Minibinder variants against a bacterial glyoxalase-family protein

The binder covers a largely helical surface, bordered by loops and strands, on a bacterial glyoxalase/bleomycin resistance protein/dioxygenase. All structures and effects reported here are computed, not measured.

Target sequence: MDEQPYAAAITFVPVADLHASAVCYGAALGLPLVLDQGGIHIYRVARGGYLGLCQQAAPPIADDRLILTIVTADVDAVYQRLVAAGITTDGPPRENPRYRIYHFFARDPDGYRLEVQRFLHPFDGDERQTR

Starting minibinder of 83 residues: GAREELDRFLERMDKKMGDNEEFQKAFKEYAAAEQSEKSRYFFRFSSLIEKHASPEDADRFIQILMKVARASIEERKRKRLAQ

Backbone model:
């Protein structure tokens, strides 16, 4: 058991339209909206892990140095939901033997890289990924 | 339009899940909410529809939401360029 003094981590990214982001993160990915402060939305990705979205007047420029990765046992199901929603993906999930993961990439409404994956080896940080 | 399609879809889901109190409460709140706040309900609707109606209905819900989102993005772009 790993005890830490930090209760949570939040990654904040600028977005052009919070309603468009809500379709991706809220409806399609099924993440609960845990804070709405007008121009700021925070979604809970996992226990202690959050994604914060800041609406900006000027459209943000997507930065490929950032990957928003979600770890889940249900990679295939998430893929099918994102494709059904018309979200751009890089193809069906596949293994990456270098990192021993099963994953795919998508682009959110602002063009940020979204990765959905599971580990093909033990990972202590994800109690819901043992499938 | 896309907004009207969304409203008709949610009315069909309300009838399909008629005794579901959680959905009925969410639907009443959604109908009363200002347009700028309606996206608060997308997670609740997606979850409730998948659980109590069908995965196919949940997929259709998201497809309709994408139409609404595309229209909103295009409208914002058009207003910005007109200024």
């Amino acid at each position: 058991m790993d005890e830490q003094p930090y209760a949570a981590a939040i990654t904040f990214v600028p977005v052009a339209d919070l309603h468009a982001s809500a379709v991706c993160y809220g409806a399609a990915l099924g993440l609960p909206l845990v804070l709405d402060q007008g121009g700021i939305h925070i979604y809970r990705v996992a226990r202690g892990g959050y994604l914060g979205l800041c609406q900006q007047a000027a459209p943000p420029i997507a930065d490929d140095r950032l990957i928003l990765t979600i770890v889940t046992a249900d990679v295939d199901a998430v893929y099918q939901r994102l494709v059904a929603a018309g979200i751009t993906t890089d193809g069906p999930p596949r293994e990456n033997p270098r990192y021993r993961i099963y994953h795919f990439f998508a682009r959110d409404p602002d063009g940020y890289r979204l990765e959905v994956q599971r580990f093909l080896h033990p990972f202590d940080g994800d109690e819901r990924q043992t499938r | 339009g896309a907004r009207e399609e969304l409203d008709r879809f949610l009315e069909r889901m309300d009838k399909k899940m008629g005794d579901n109190e959680e959905f009925q409460k969410a639907f009443k709140e959604y109908a009363a909410a200002e347009q700028s706040e309606k996206s608060r309900y997308f997670f609740r609707f997606s979850s409730l529809i998948e659980k109590h109606a069908s995965p196919e209905d949940a997929d259709r819900f998201i497809q309709i939401l994408m139409k609404v989102a595309r229209a909103s993005i295009e409208e914002r772009k058009r207003k910005r360029l007109a200024q």

Each design is made from the current lead and compared with it. The first lead is the starting minibinder, which cannot be placed reliably on the target.

1. Under S39A+I49F, interaction with the target is predicted to be disfavoured. Both mutations lie in binder helix 3. Neither the start nor the variant settles into a credible binding mode, so contacts cannot explain the loss. The start remains the lead.

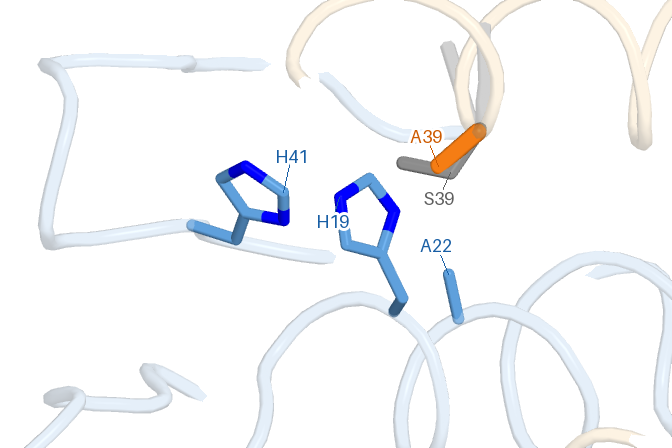
S39A near target His19, Ala22 and His41, with the old side chain gray, the new one orange and target residues blue. The close-ups each come from a single predicted structure, whose polar contacts are dashed; the description keeps to bonds found in a majority of the models.

2. I62Y, placed in the current lead, favourably shifts predicted binding. The binder now takes a defined position, with its Tyr62, in helix 4, lying against target Ala27, Arg81, Ala84 and Ala85. A broad aromatic ring probably covers this alanine-rich helical patch better than a branched isoleucine can. I62Y is carried forward.

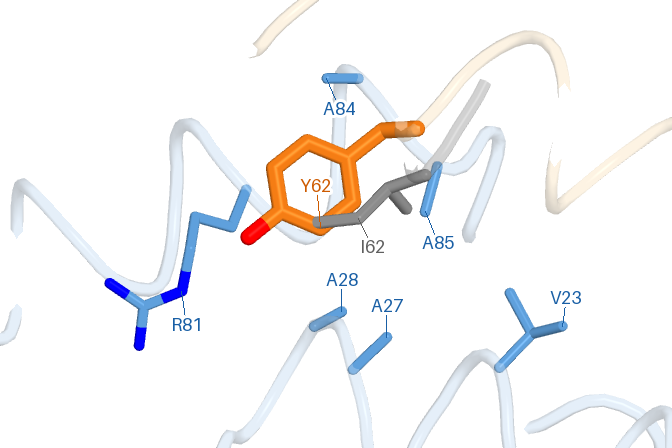
I62Y beside target Ala27, Arg81, Ala84 and Ala85.

3. Against the current lead, F43S+D59K is predicted to give a far better binder. In helix 3, binder Phe43 meets target Gly26, Gly30, Leu31 and Pro32, whereas serine rests only on Gly26. In helix 4, binder Asp59 grazes target Ala84, and lysine has no lasting partner. Removing the ring may let helix 3 sit closer to this glycine-rich surface, but its effect cannot be separated from that of the charge reversal. Both mutations are carried forward.

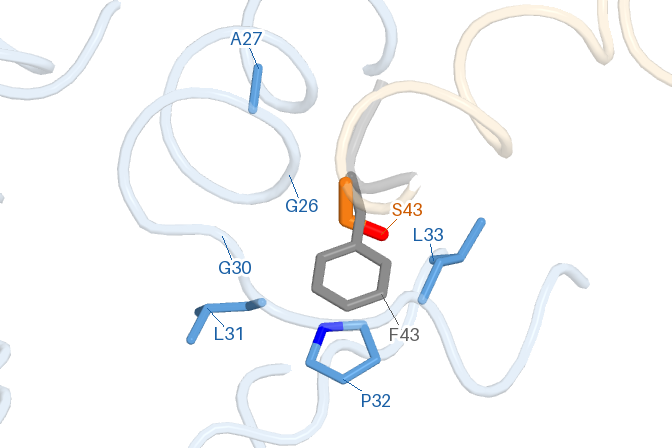
F43S beside target Gly26, Gly30, Leu31 and Pro32.

4. The S72N variant is expected to associate far less readily than the current lead. Binder Ser72, in helix 4, hydrogen-bonds to target Asp17; asparagine gives up that bond and leans on target His19. Binder Ser39 also loses its bond to His19, and binder Phe42 and Met66 part from target Val23 and Ala85, respectively. The larger amide appears to unsettle the surrounding fit, and it is not kept.

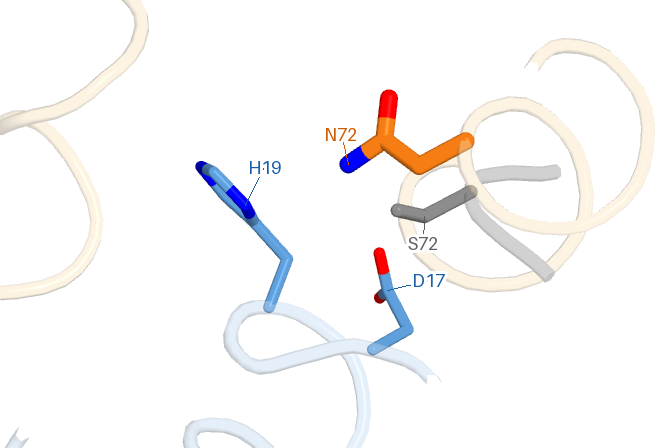
S72N beside target Asp17 and His19.

5. For R40V+R80V, the computed result is a loss in binding relative to the current lead. At binder position 40, in helix 3, valine still touches target Leu33 and Asp36 but cannot replace arginine's salt bridge to Asp36. Binder Glu37 also comes near that like-charged residue. Late in helix 4, the contact of binder Arg80 with target Pro59 gives way to a glancing one with target Ala57. Either shortened side chain could be responsible, and both are dropped.

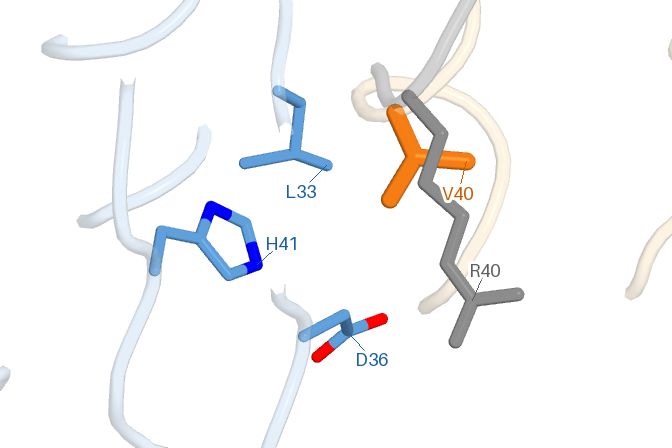
R40V beside target Leu33, Asp36 and His41.

6. If Y62D+Q63D is introduced, the current lead is predicted to remain much the better binder. Binder Asp62 forms a salt bridge with target Arg81 but leaves the alanine patch, while binder position 63 loses a faint contact with target Ala84. The binder shifts, and its Arg40 separates from target Leu33 and Asp36. A carboxylate is probably a poor substitute for a ring on this nonpolar patch, although Q63D may share the cost.

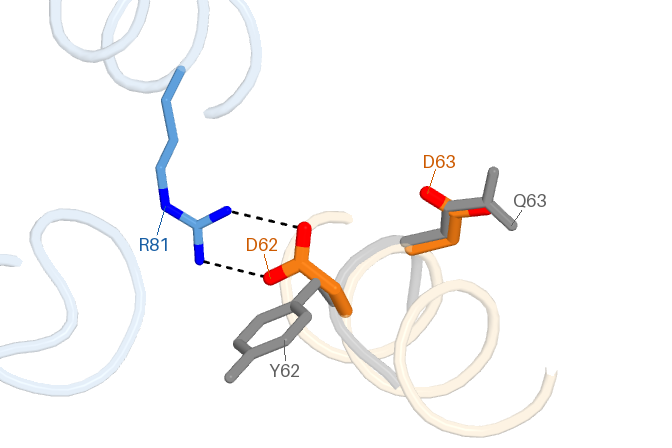
Y62D+Q63D near target Arg81, with the earlier binder superimposed on the new pose.

7. Under S39N, interaction with the target is predicted to be strongly disfavoured. Asparagine keeps serine's hydrogen bond to target His19 and adds contact with target Ala22. Elsewhere, binder Ser43 gains contacts, but binder Glu37 approaches the negative charge of target Asp36, and binder Met66 leaves target Ala85. The extra bulk may nudge helix 3 out of its preferred seat. Ser39 stays.

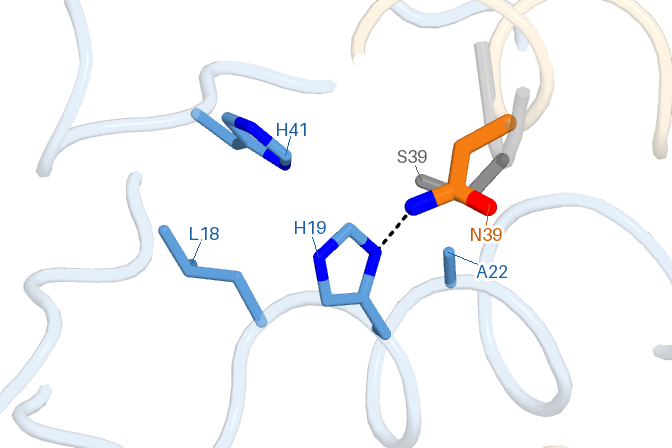
S39N beside target Leu18, His19, Ala22 and His41.

8. S39A+Y62F, placed in the current lead, unfavourably shifts modelled binding. Each mutation removes a hydroxyl. Binder Ala39 touches target His19 without the hydrogen bond, and binder Phe62 keeps target Ala27 and Ala85 but exchanges Arg81 and Ala84 for Ala28. A new salt bridge from binder Glu50 to target Arg81 apparently does not compensate. Either hydroxyl could matter, and the lead retains both.

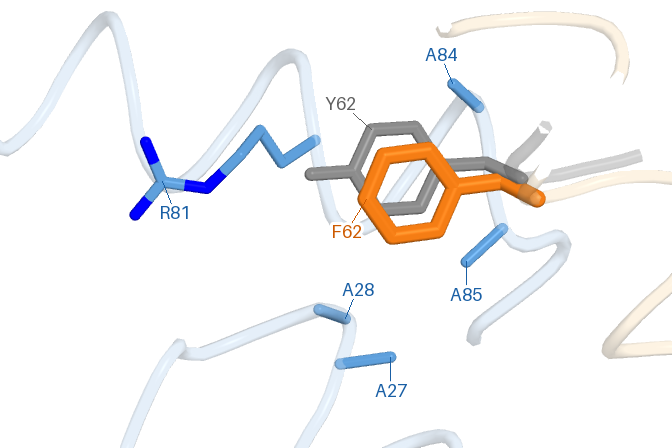
Y62F, from S39A+Y62F, beside target Ala27, Ala28, Arg81, Ala84 and Ala85.

9. Against the current lead, R80K is predicted to give a poorer binder. Binder Arg80 rests on target Pro59, whereas lysine only brushes Ala57 and Ala58 in the same target loop. Because the charge is preserved, the loss suggests that arginine's reach and flat guanidinium group suit the proline ring. Arg80 stays.

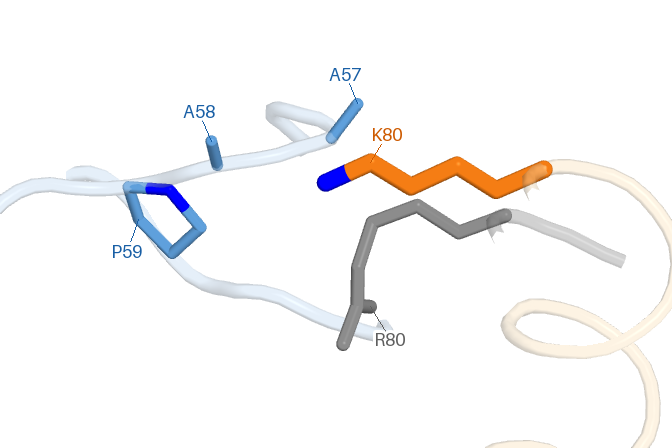
R80K beside target Ala57, Ala58 and Pro59.

10. The Y62L+S72L variant is expected to associate far less readily than the current lead. Binder Leu62 covers much of the tyrosine's patch, trading target Ala84 for Ala28. Binder Leu72 touches target Asp17, His19 and Ala20, but serine's hydrogen bond to Asp17 disappears, as does the backbone bond from binder Ile73 to that residue. The missing ring and a nonpolar group beside a carboxylate are both plausible costs. Neither mutation is kept.

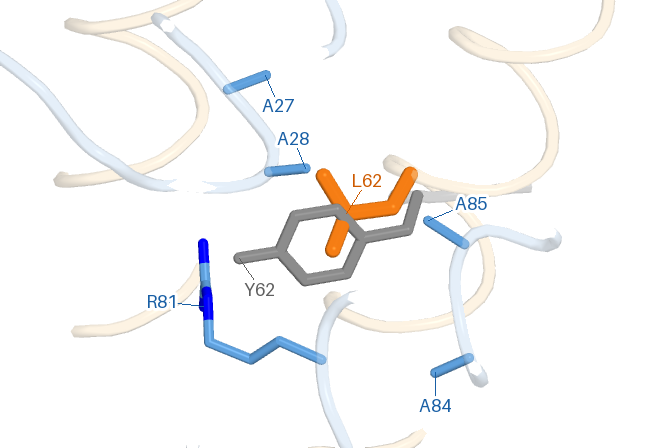
Y62L beside target Ala27, Ala28, Arg81, Ala84 and Ala85.

11. For R40Y+E50D, the computed result is a large loss in binding. Binder Tyr40 stays against target Leu33 and Asp36, but offers Asp36 a hydrogen bond in place of a salt bridge. Further along helix 3, binder Glu50 lies against target Arg81, which the shorter aspartate scarcely reaches. Lost charge pairing and lost reach may both contribute. The lead is unchanged.

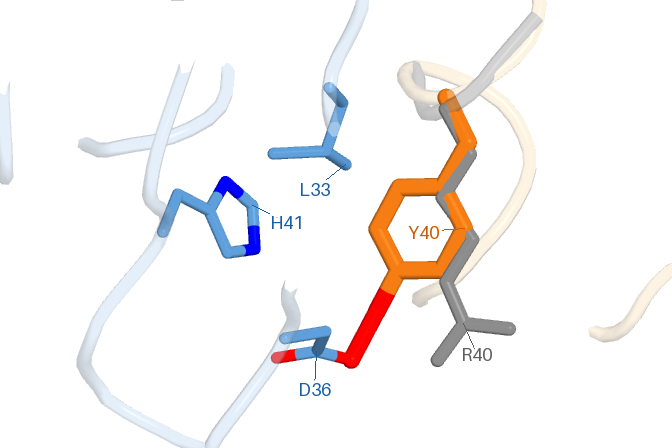
R40Y beside target Leu33, Asp36 and His41.

12. If R76V is introduced, the current lead is predicted to be the better binder by a wide margin. Binder Arg76, in helix 4, forms a salt bridge with target Asp17 and hydrogen-bonds to target Gln55 and the backbone of target Ala16. Valine merely touches Asp17. A short nonpolar side chain cannot support this polar network, which probably explains the loss despite a new bond from binder Arg80 to the backbone of target Ala57.

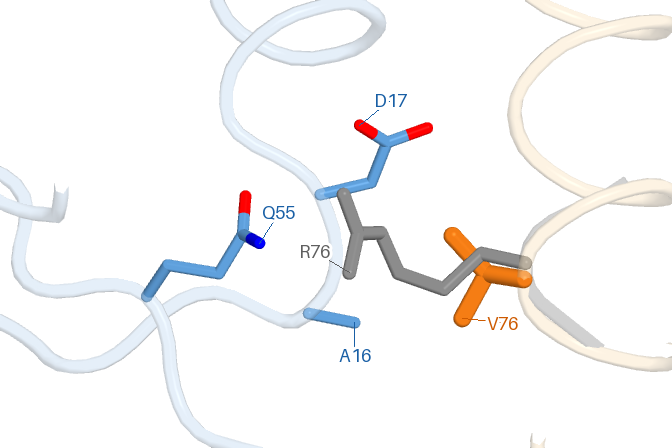
R76V beside target Ala16, Asp17 and Gln55.

13. Under Y62F alone, interaction with the target is predicted to be disfavoured. As in design 8, the ring leaves target Arg81 and Ala84 for Ala28, binder Glu50 pairs with Arg81, and binder Ile73 loses its backbone bond to target Asp17. Removing the tyrosine hydroxyl is therefore enough to lower predicted binding. It shows no hydrogen bond to the target, so it may act by extending or positioning the side chain. Tyr62 stays.

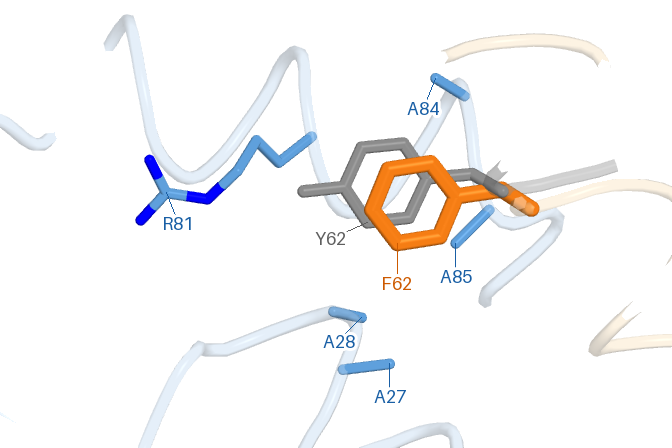
Y62F beside target Ala27, Ala28, Arg81, Ala84 and Ala85.

14. F42M+R76H, placed in the current lead, shifts predicted binding sharply for the worse, and the binder's position becomes uncertain. In the lead, binder Phe42 in helix 3 covers target Ala22, Val23 and Ala27, while binder Arg76 engages target Ala16, Asp17 and Gln55. Methionine lacks the rigid ring, and histidine is shorter than arginine and mostly neutral. Two separate anchors may thus weaken together. Both mutations are dropped.

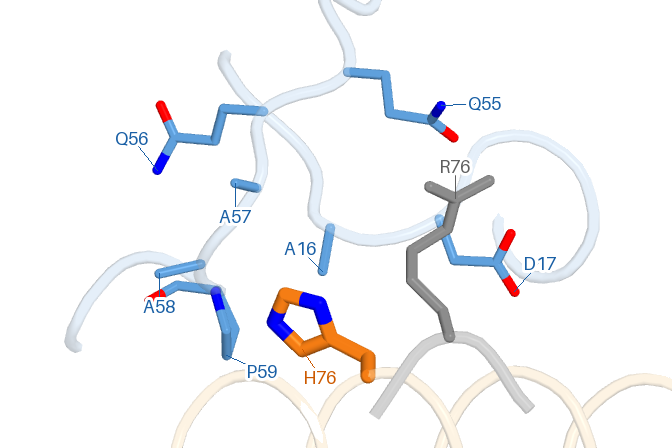
R76H near target Ala16, Asp17 and Gln55, with the variant superimposed on the earlier design's pose.

15. Against the current lead, R40K+R80G is predicted to give a poorer binder. Binder Lys40 preserves the contact with target Leu33 and the salt bridge to target Asp36, although binder Glu37 moves near Asp36. Binder Gly80 loses target Pro59, and glycine also tends to destabilize helices. Together with design 9, this points toward position 80, without showing that R40K is harmless. The lead is unchanged.

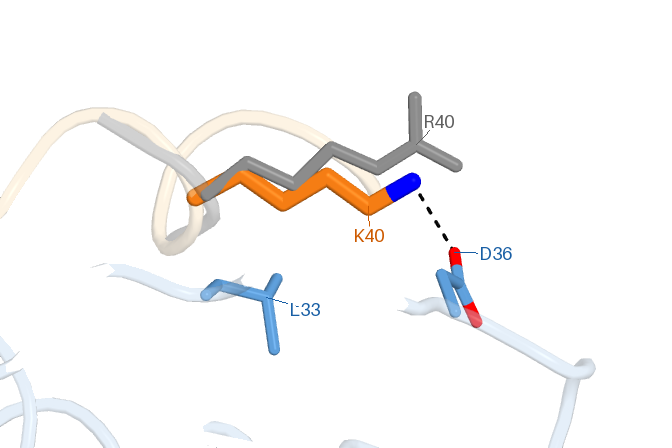
R40K beside target Leu33 and Asp36.

16. The S46W variant is expected to associate far less readily than the current lead. Binder Ser46, in helix 3, sits against target Ala27 and hydrogen-bonds to its backbone. With tryptophan, no dependable arrangement of the complex emerges. The indole is probably too large for a site where the two chains approach so closely. Ser46 stays.

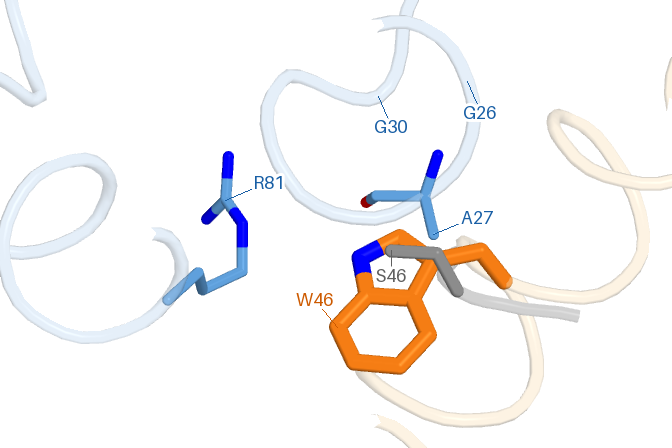
S46W near target Gly26, Ala27, Gly30 and Arg81, with the variant superimposed on the earlier design's pose.

17. For R3W+D14A, the computed result is a gain in binding over the current lead. Both positions lie in binder helix 1, and neither original residue has a stable target contact. Binder Trp3 now rests on target His19, which binder Ser72 also comes to touch, while the backbone bond from binder Ile73 to target Asp17 is lost. Aromatic contact with the histidine is a plausible source of the gain. Binder Ala14 remains outside the interface but could help by stabilizing its helix. Both mutations are carried forward.

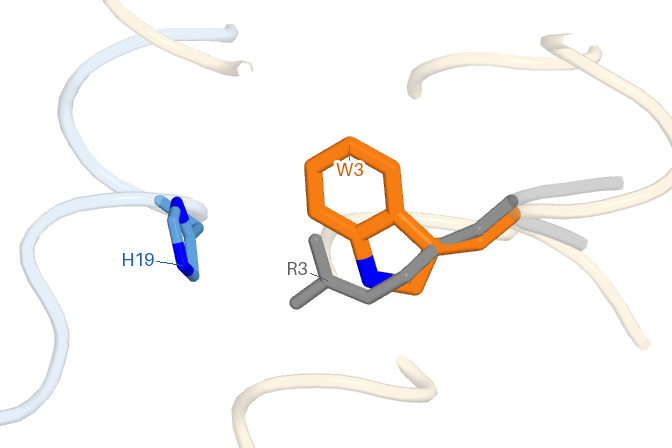
R3W beside target His19.

Design 17 is the best overall. It carries R3W+D14A+F43S+D59K+I62Y, has a confidently modelled interface, and is predicted to bind far better than the start.

Final sequence: GAWEELDRFLERMAKKMGDNEEFQKAFKEYAAAEQSEKSRYFSRFSSLIEKHASPEDAKRFYQILMKVARASIEERKRKRLAQ

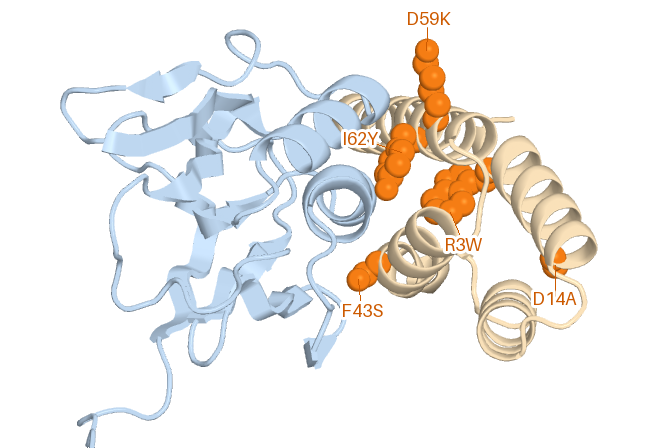
The whole final complex, with the target pale blue, the binder pale orange and side chains that differ from the start as orange spheres.

The predictions favour a binder that covers the target's nonpolar helical surface with helices 3 and 4. Binder position 62 prefers tyrosine to isoleucine or phenylalanine against target Ala27, Arg81, Ala84 and Ala85. Binder Phe42, Leu65, Met66, Ala69 and Ile73 supply further nonpolar contact, although none is varied alone. Where the chains come close, serine is favoured: binder Ser39 bonds to target His19, Ser72 to target Asp17, and Ser43 and Ser46 to the target backbone.

Around this centre, the predictions favour long charged side chains, with binder Arg76 at target Asp17 and Gln55, and binder Arg80 at target Pro59. Binder Arg40, Glu50 and Trp3 also appear to suit target Asp36, Arg81 and His19, respectively, though their support, like that for Ser43, comes only from paired mutations. The changes to avoid are enlarging the interface serines, even to asparagine, shortening the interface arginines, and stripping binder Tyr62 of its ring or hydroxyl.